Editing a minibinder against a HAUS6 domain protein

The target is the HAUS augmin-like complex subunit 6 N-terminal domain-containing protein from Mucorineae.

Target sequence: MSELTSEKIAKALKGAGLSSKQRIEKAQEAWSNDAIFFPNKDDFLFDWICSAFAKPNMKKLDDCCLLQLSYWTLLTDLLQHYAEKARLDPKRNVPTVHANIVLSVSTLLQQLDKTHLDKTQQRIEFYTAVHACLEILFSETFALSYRPAFEHVSTAVDQVLATMTTQIDQCNKKESDAEESNALHQLALTAQVLLKKYDSQLVLAANQKKVTSEKIVATFDSQLT

Starting binder: HDIISEIFKAIRELFKNFFKTNEEAAILIAKIYLNALDFKFTNKLNKKKIKKLLKEALKFLEKEDNGKKNDEAKKLIKKLLKLLEKS

The two are predicted to dock like this:
């Protein structure tokens, strides 16, 4: 009986018949409902959500997973779950996170700017969710092993600063709004976590140069390609 | 109020000048941006702190043996320092 339910959800998540909203609703139910049993349910859902972030529907934005808060919150919940597993058993492998999650931050911010979402509270929810996700993703628990990950981090910093500059200009043209101040605060927190990662990646590259730079750089590059 | 927006626009443009070409300078400039903002979710800048950070950035760029791009960045930092004196 529970196996039929799990097979139904697995088919729905893999199949072509559902919207991105319908898929995330089924994935959230599968994650939160202990009565729905999968062997390795965490790995299945994590692989599925990472695949969704890699191929968002940019042609139909109301079906774009990046513009649905629930994708960011489920991703964060799964990352928190793996961080807790690693804390309890440090020898246990955690999944490698695809660098496209970082690229998705830049894409999200660009789309939020374009859509002219007038609801500042909705923007705050996305900025807050992104910040929470990046705090866990950039912890020592997870590795971003792709060379493009460094470029995606630096590009995300540039995009966050661009969005902040636009919002600072808008705030200065009118009296400060508590919601807009909160939006800037969440963007600043997001920029701080990105800069911390950017800085740490630069230190690692410099140390590799000091030790045996051509050997270490070649090994790092072959892992990414 | 207009001066605040212009300062942040200029600091962001300075970040873009080093973006992908001098990551250490880019990180330093982005930290300056955030320190200015972190103080100023209100309408009031800490001019002394921003001046200090911009002078440190200028010292850093003078030590680098960089080409013409650093000369333009140094000119922008000097313009920002001058703008802060007038405000």

All structures and binding effects here are computed, and none has been tested experimentally.

Design 1. Incorporating tyrosine in place of the binder's Phe15 and methionine in place of Lys20 is predicted to reduce affinity sharply. Phe15, in helix 1, rests against target Val157, Asp158 and Leu161, while Lys20, in a loop, grazes target Glu151. The variant has no reliable placement, so the cause is unclear.

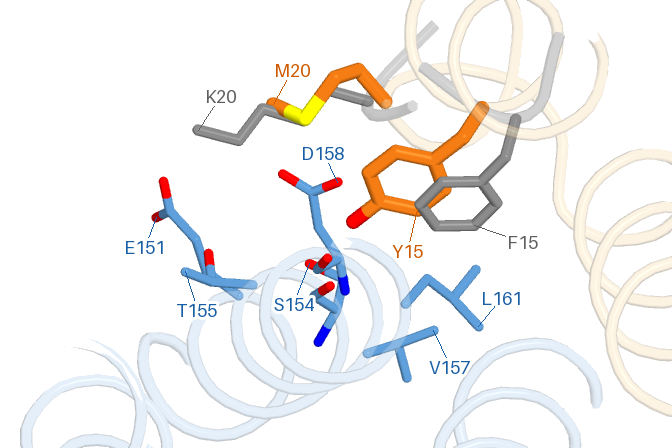
Tyr15 and Met20 overlaid on the earlier pose near target Glu151, Val157 and Asp158, with old side chains gray, new ones orange and target residues blue. These views use one predicted model apiece and draw its polar contacts as dashes; a bond that most other predictions lack is treated as absent in the text.

Design 2. With alanine in place of Ser5, tryptophan in place of Phe8, tyrosine in place of Arg12 and phenylalanine in place of Tyr33, predicted binding is much worse. Trp8 still meets target Ile168, and Tyr12 trades a salt bridge to target Asp158 for a hydrogen bond. Ala5 and Phe33 lack hydroxyls and lose hydrogen bonds to target Asp169 and Thr165, respectively, which may contribute.

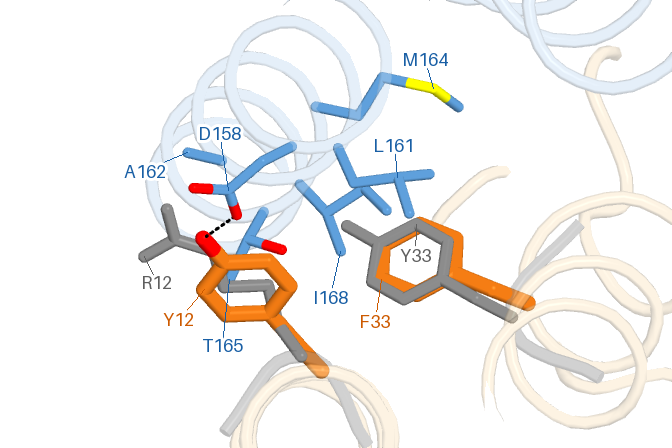
Phe33 and Tyr12 with target Asp158, Leu161 and Thr165.

Design 3. Note: alanine in place of Ile4, methionine in place of both Phe8 and Phe15, and leucine in place of Phe41 are expected to weaken the complex greatly. The model cannot settle on a pose. Three aromatic rings disappear, possibly loosening the fit against target Ile168, Leu161 and Leu184.

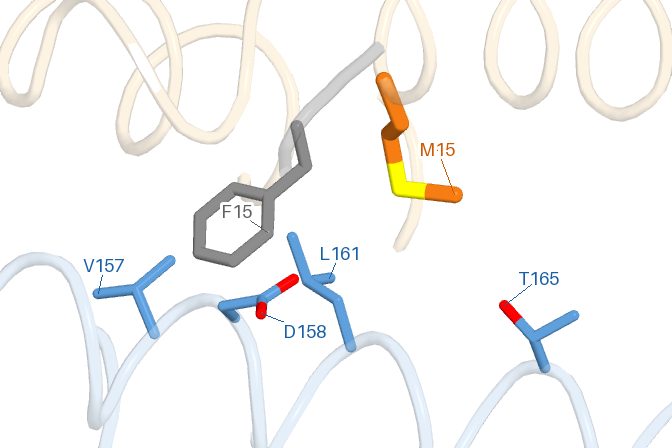
Met15 with target Val157, Asp158 and Leu161.

Design 4. The binder bearing serine in place of Phe8, leucine in place of both Phe15 and Ile27, and asparagine in place of Leu34 is predicted to stick far less well than the running best. Its position is uncertain. Polar Ser8 and Asn34 are plausibly poor partners for the target's nonpolar Ile168, Met164 and Ala191.

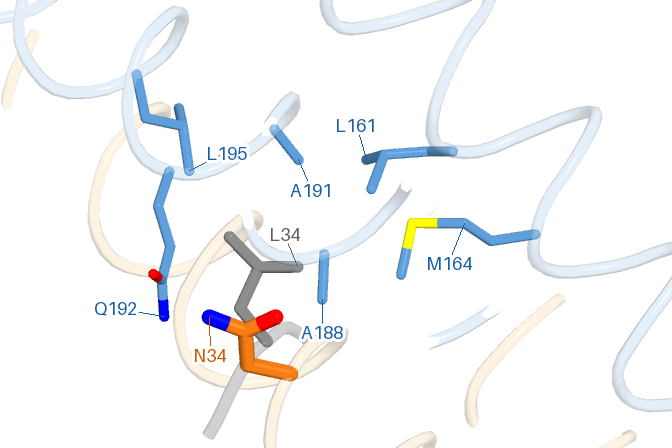
Asn34 overlaid on the earlier pose near target Met164, Ala191 and Gln192.

Design 5. As far as predicted binding goes, glutamate in place of Lys20, lysine in place of Ile27, histidine in place of Tyr33 and tyrosine in place of Phe41 are together very detrimental. No dependable complex emerges. Ile27, in helix 2, lies against target Tyr198, Asp199 and Leu202, where a charged side chain might be costly to bury.

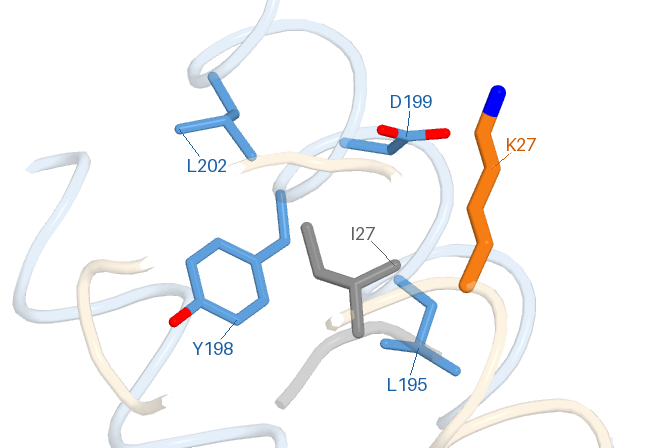
Lys27 overlaid on the earlier pose near target Tyr198, Asp199 and Leu202.

Design 6. Incorporating tyrosine in place of Phe8, arginine in place of Lys9, glutamine in place of Glu23 and leucine in place of Phe41 is predicted to cut affinity steeply. Lys9 pairs with target Asp169, and Glu23 touches target Phe150, Tyr198 and Leu202. The edits are fairly conservative, yet the pose becomes unreliable, and the old contacts do not explain why.

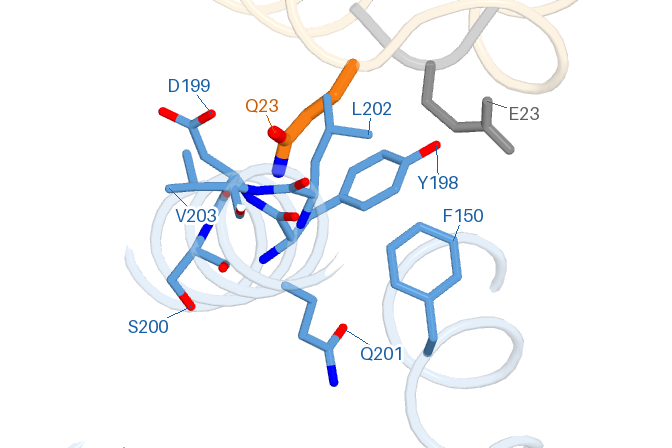
Gln23 overlaid on the earlier pose near target Phe150, Tyr198 and Leu202.

Design 7. With valine in place of Arg12, phenylalanine in place of Lys31, glycine in place of Tyr33 and threonine in place of Phe41, modeled binding is far worse. No placement is trustworthy. Valine cannot keep the salt bridge to target Asp158, and glycine leaves no side chain to cover target Leu161 and Met164, both possible costs.

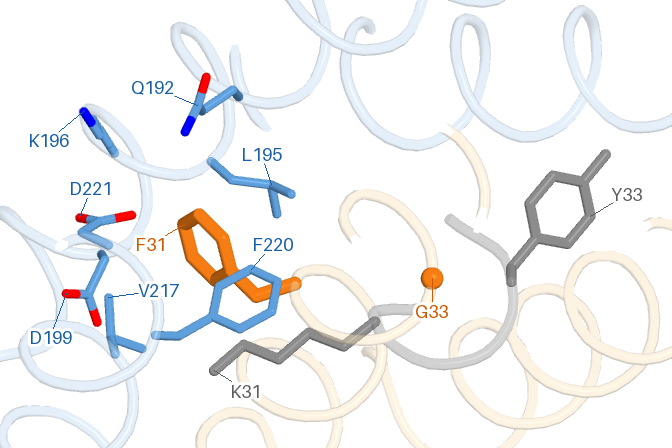
Phe31 and Gly33 with target Gln192, Leu195 and Asp199.

Design 8. Note: proline in place of Lys20 and tyrosine in place of Leu37 are expected to weaken the complex severely. The binding mode is unresolved. Proline may constrain the loop, or tyrosine may be too bulky where Leu37 meets target Ile168.

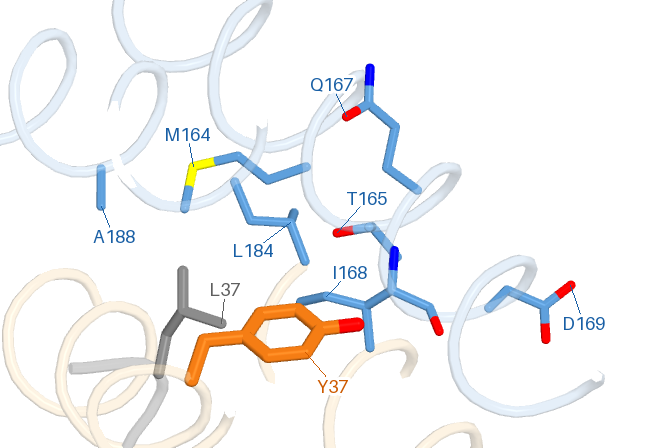
Tyr37 overlaid on the earlier pose near target Met164, Ile168 and Ala188.

Design 9. The binder bearing tyrosine in place of Arg12, leucine in place of Lys16, isoleucine in place of Ala30 and phenylalanine in place of Tyr33 is predicted to hold on much more weakly than the running best. It has no convincing pose. Phe33 again removes the hydroxyl available to target Thr165, and Ile30 could crowd target Leu195.

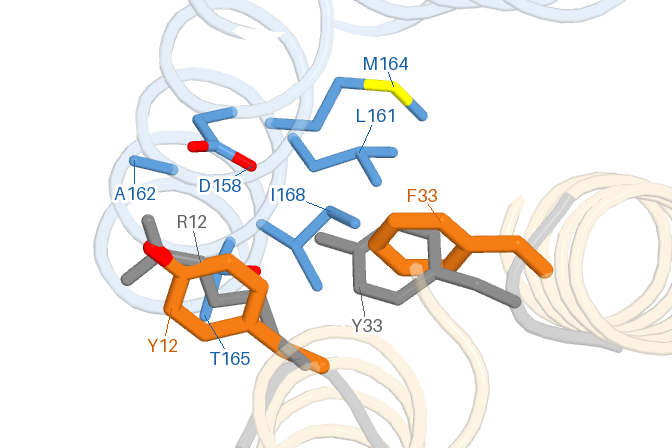
Tyr12 and Phe33 with target Asp158, Leu161 and Thr165.

Design 10. For predicted binding, methionine in place of Glu23 with leucine in place of Phe41 is strongly detrimental. The model cannot place this variant with confidence. All three Leu41 designs fare badly, suggesting that the ring matters beside target Leu184 and His185, though none tests it alone.

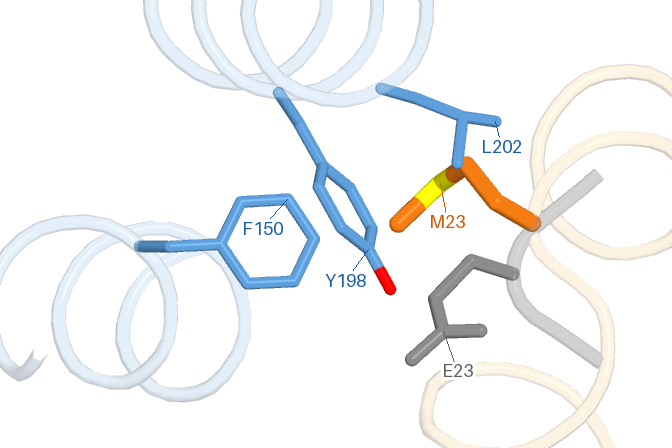
Met23 overlaid on the earlier pose near target Phe150, Tyr198 and Leu202.

Design 11. Incorporating tyrosine in place of Arg12 and lysine in place of Glu24 is predicted to boost affinity. Tyr12 replaces the salt bridge to target Asp158 with a hydrogen bond and keeps contact with target Leu161 and Ala162, a mixed patch that plausibly suits a hydroxyl-bearing ring. Lys24 only brushes target Leu202, which Glu24 leaned on. The losses in designs 2 and 9 may therefore stem from Tyr12's companions there. Both edits carry forward into the new running best.

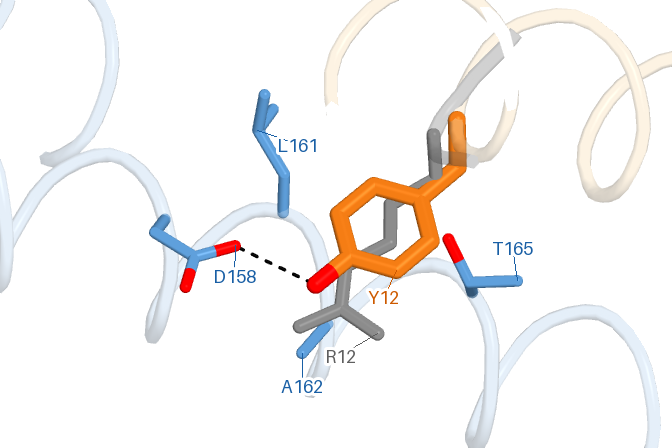
Tyr12 with target Asp158, Leu161 and Ala162.

Design 12. With asparagine in place of Ser5, lysine in place of Tyr12, arginine in place of Phe19 and methionine in place of Tyr33, predicted binding is much poorer. The pose is doubtful. Losing the rings at 12 and 33 may uncover target Leu161, and a third ring disappears from the loop beside target Ser154 and Asp158.

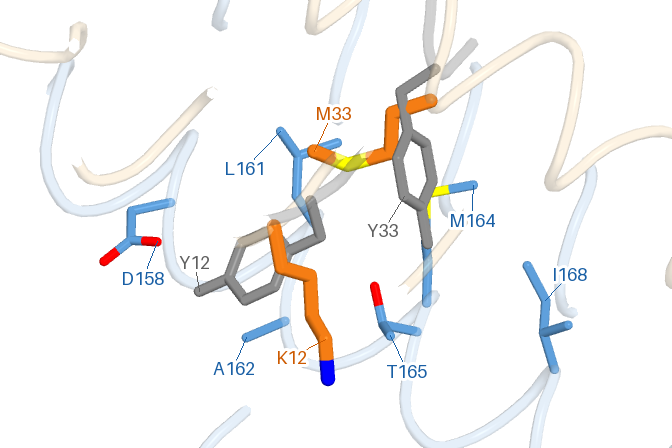
Lys12 and Met33 overlaid on the earlier pose near target Asp158, Leu161 and Thr165.

Design 13. Note: tyrosine in place of Phe15, glycine in place of Ala26, histidine in place of Ile27 and tyrosine in place of Lys40 are expected to strengthen the complex greatly. Lys40 had no lasting contact, whereas Tyr40 covers target Met164, Ile168, Leu184 and Ala188 and makes a backbone hydrogen bond with target His185. Tyr15 keeps its contacts and adds a hydrogen bond to target Asp158. His27 gives up target Leu195 and Tyr198 but hydrogen-bonds to Asp199 and touches Val203. Gly26 skims target Tyr198 and Leu202.

The binder also shifts: Glu23 gains a salt bridge to target Lys209, while Tyr12 and Lys16 lose their polar links to target Asp158. Added nonpolar burial and new hydrogen bonds probably help, but no edit is isolated, and Tyr15 also appeared in the much weaker design 1. All four carry forward into the running best.

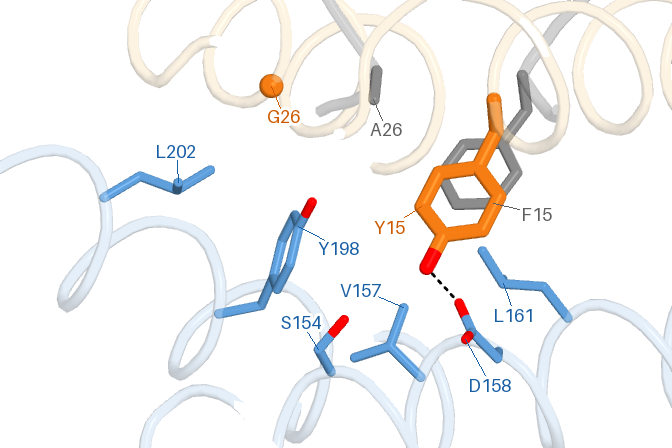
Tyr15 and Gly26 with target Asp158, Leu161, Tyr198 and Leu202.

Design 14. The binder bearing glycine in place of Lys9, tryptophan in place of Tyr12, asparagine in place of His27 and serine in place of Tyr33 is predicted to grip far less tightly than the running best. Gly9 loses the salt bridge to target Asp169, and Asn27 the hydrogen bond to target Asp199. Trp12 and Ser33 both let go of target Leu161, and Tyr40 loses several contacts. These losses probably add up.

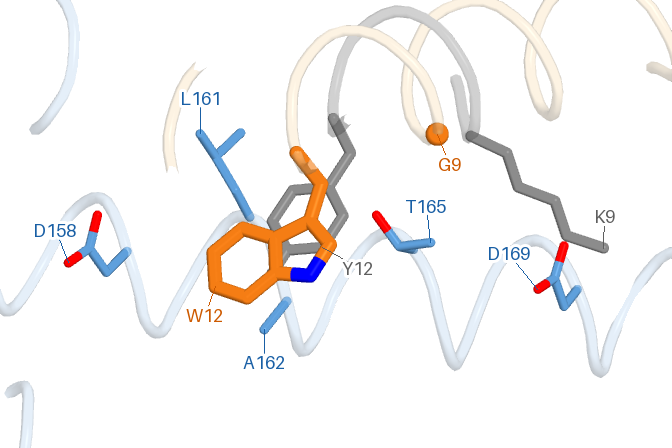
Trp12 and Gly9 with target Asp158, Leu161 and Asp169.

Design 15. As far as computed binding goes, tryptophan in place of Phe8 with tyrosine in place of Glu23 is about neutral. Trp8 reaches target Met164 as well as Ile168. Tyr23 lies against target Ala205, Ala206 and Lys209 but forfeits the salt bridge, so gains and losses may cancel. Neither edit is kept.

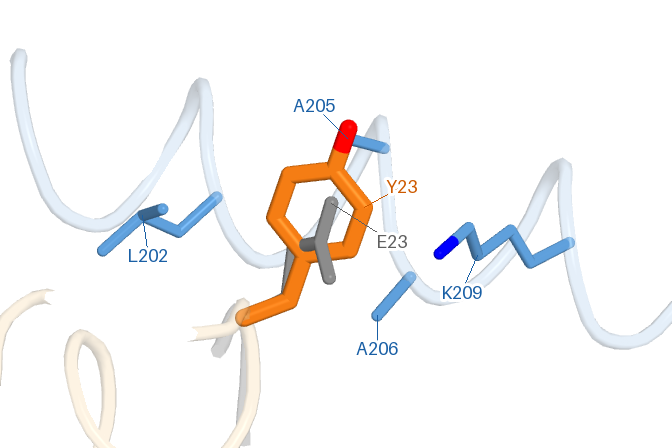
Tyr23 with target Ala205, Ala206 and Lys209.

Design 16. Incorporating leucine in place of Phe8, histidine in place of Tyr33, and phenylalanine in place of both Leu34 and Tyr40 is predicted to lower affinity substantially. Leu8, His33 and Phe40 keep their predecessors' partners. Phe34 loses target Gln192, and the binder's Asp2, Tyr12 and Leu37 each shed a contact. These modest changes do not clearly account for so large a drop.

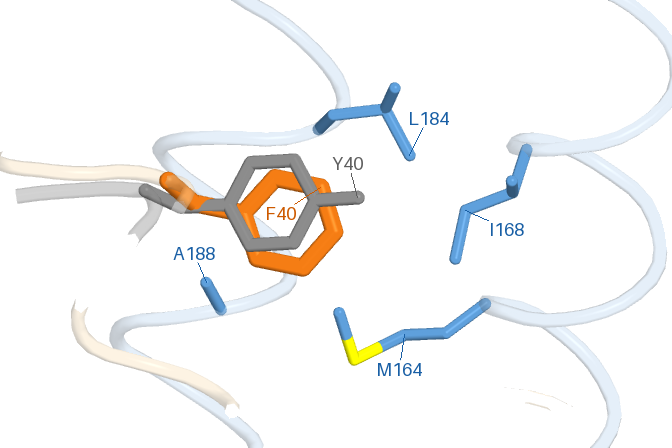
Phe40 with target Met164, Ile168, Leu184 and Ala188.

Design 13 is the overall best, with a confidently modeled interface and far better predicted binding than the start. It carries Tyr12, Tyr15, Lys24, Gly26, His27 and Tyr40.

Final binder: HDIISEIFKAIYELYKNFFKTNEKAGHLIAKIYLNALDFYFTNKLNKKKIKKLLKEALKFLEKEDNGKKNDEAKKLIKKLLKLLEKS

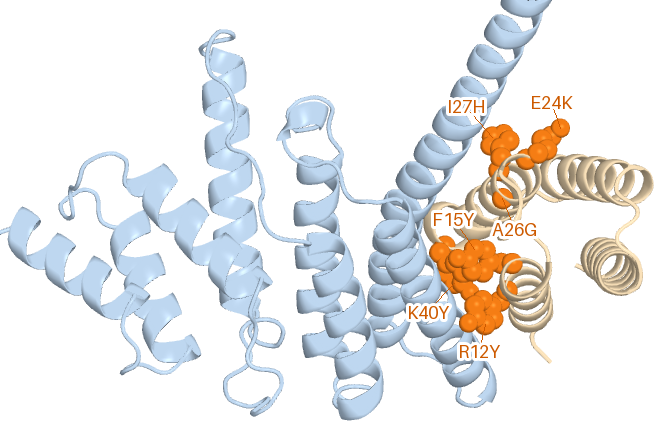
The final complex, with the target pale blue, the binder pale orange and side chains that differ from the start as orange spheres.

The predictions favor broad coverage of the target's nonpolar helical surface. On binder helix 1, that means an aromatic residue at 8 against target Ile168, and tyrosines at 12 and 15 over target Leu161. On helix 2, it means Tyr33 against target Leu161 and Leu195, leucines at 34 and 37 near target Gln192, Tyr40 over target Met164, Ile168 and Leu184, and Phe41 beside target His185 and Leu189.

They also favor complementary polar groups: Lys9 for target Asp169, Tyr15 and Lys20 for target Asp158, His27 for target Asp199, and Glu23 for target Lys209, although tyrosine at 23 is tolerated alongside Trp8. They disfavor removing the ring at 8 or 15 and replacing Tyr33 or Phe41. Every design changes several residues, so these preferences are inferred from combinations.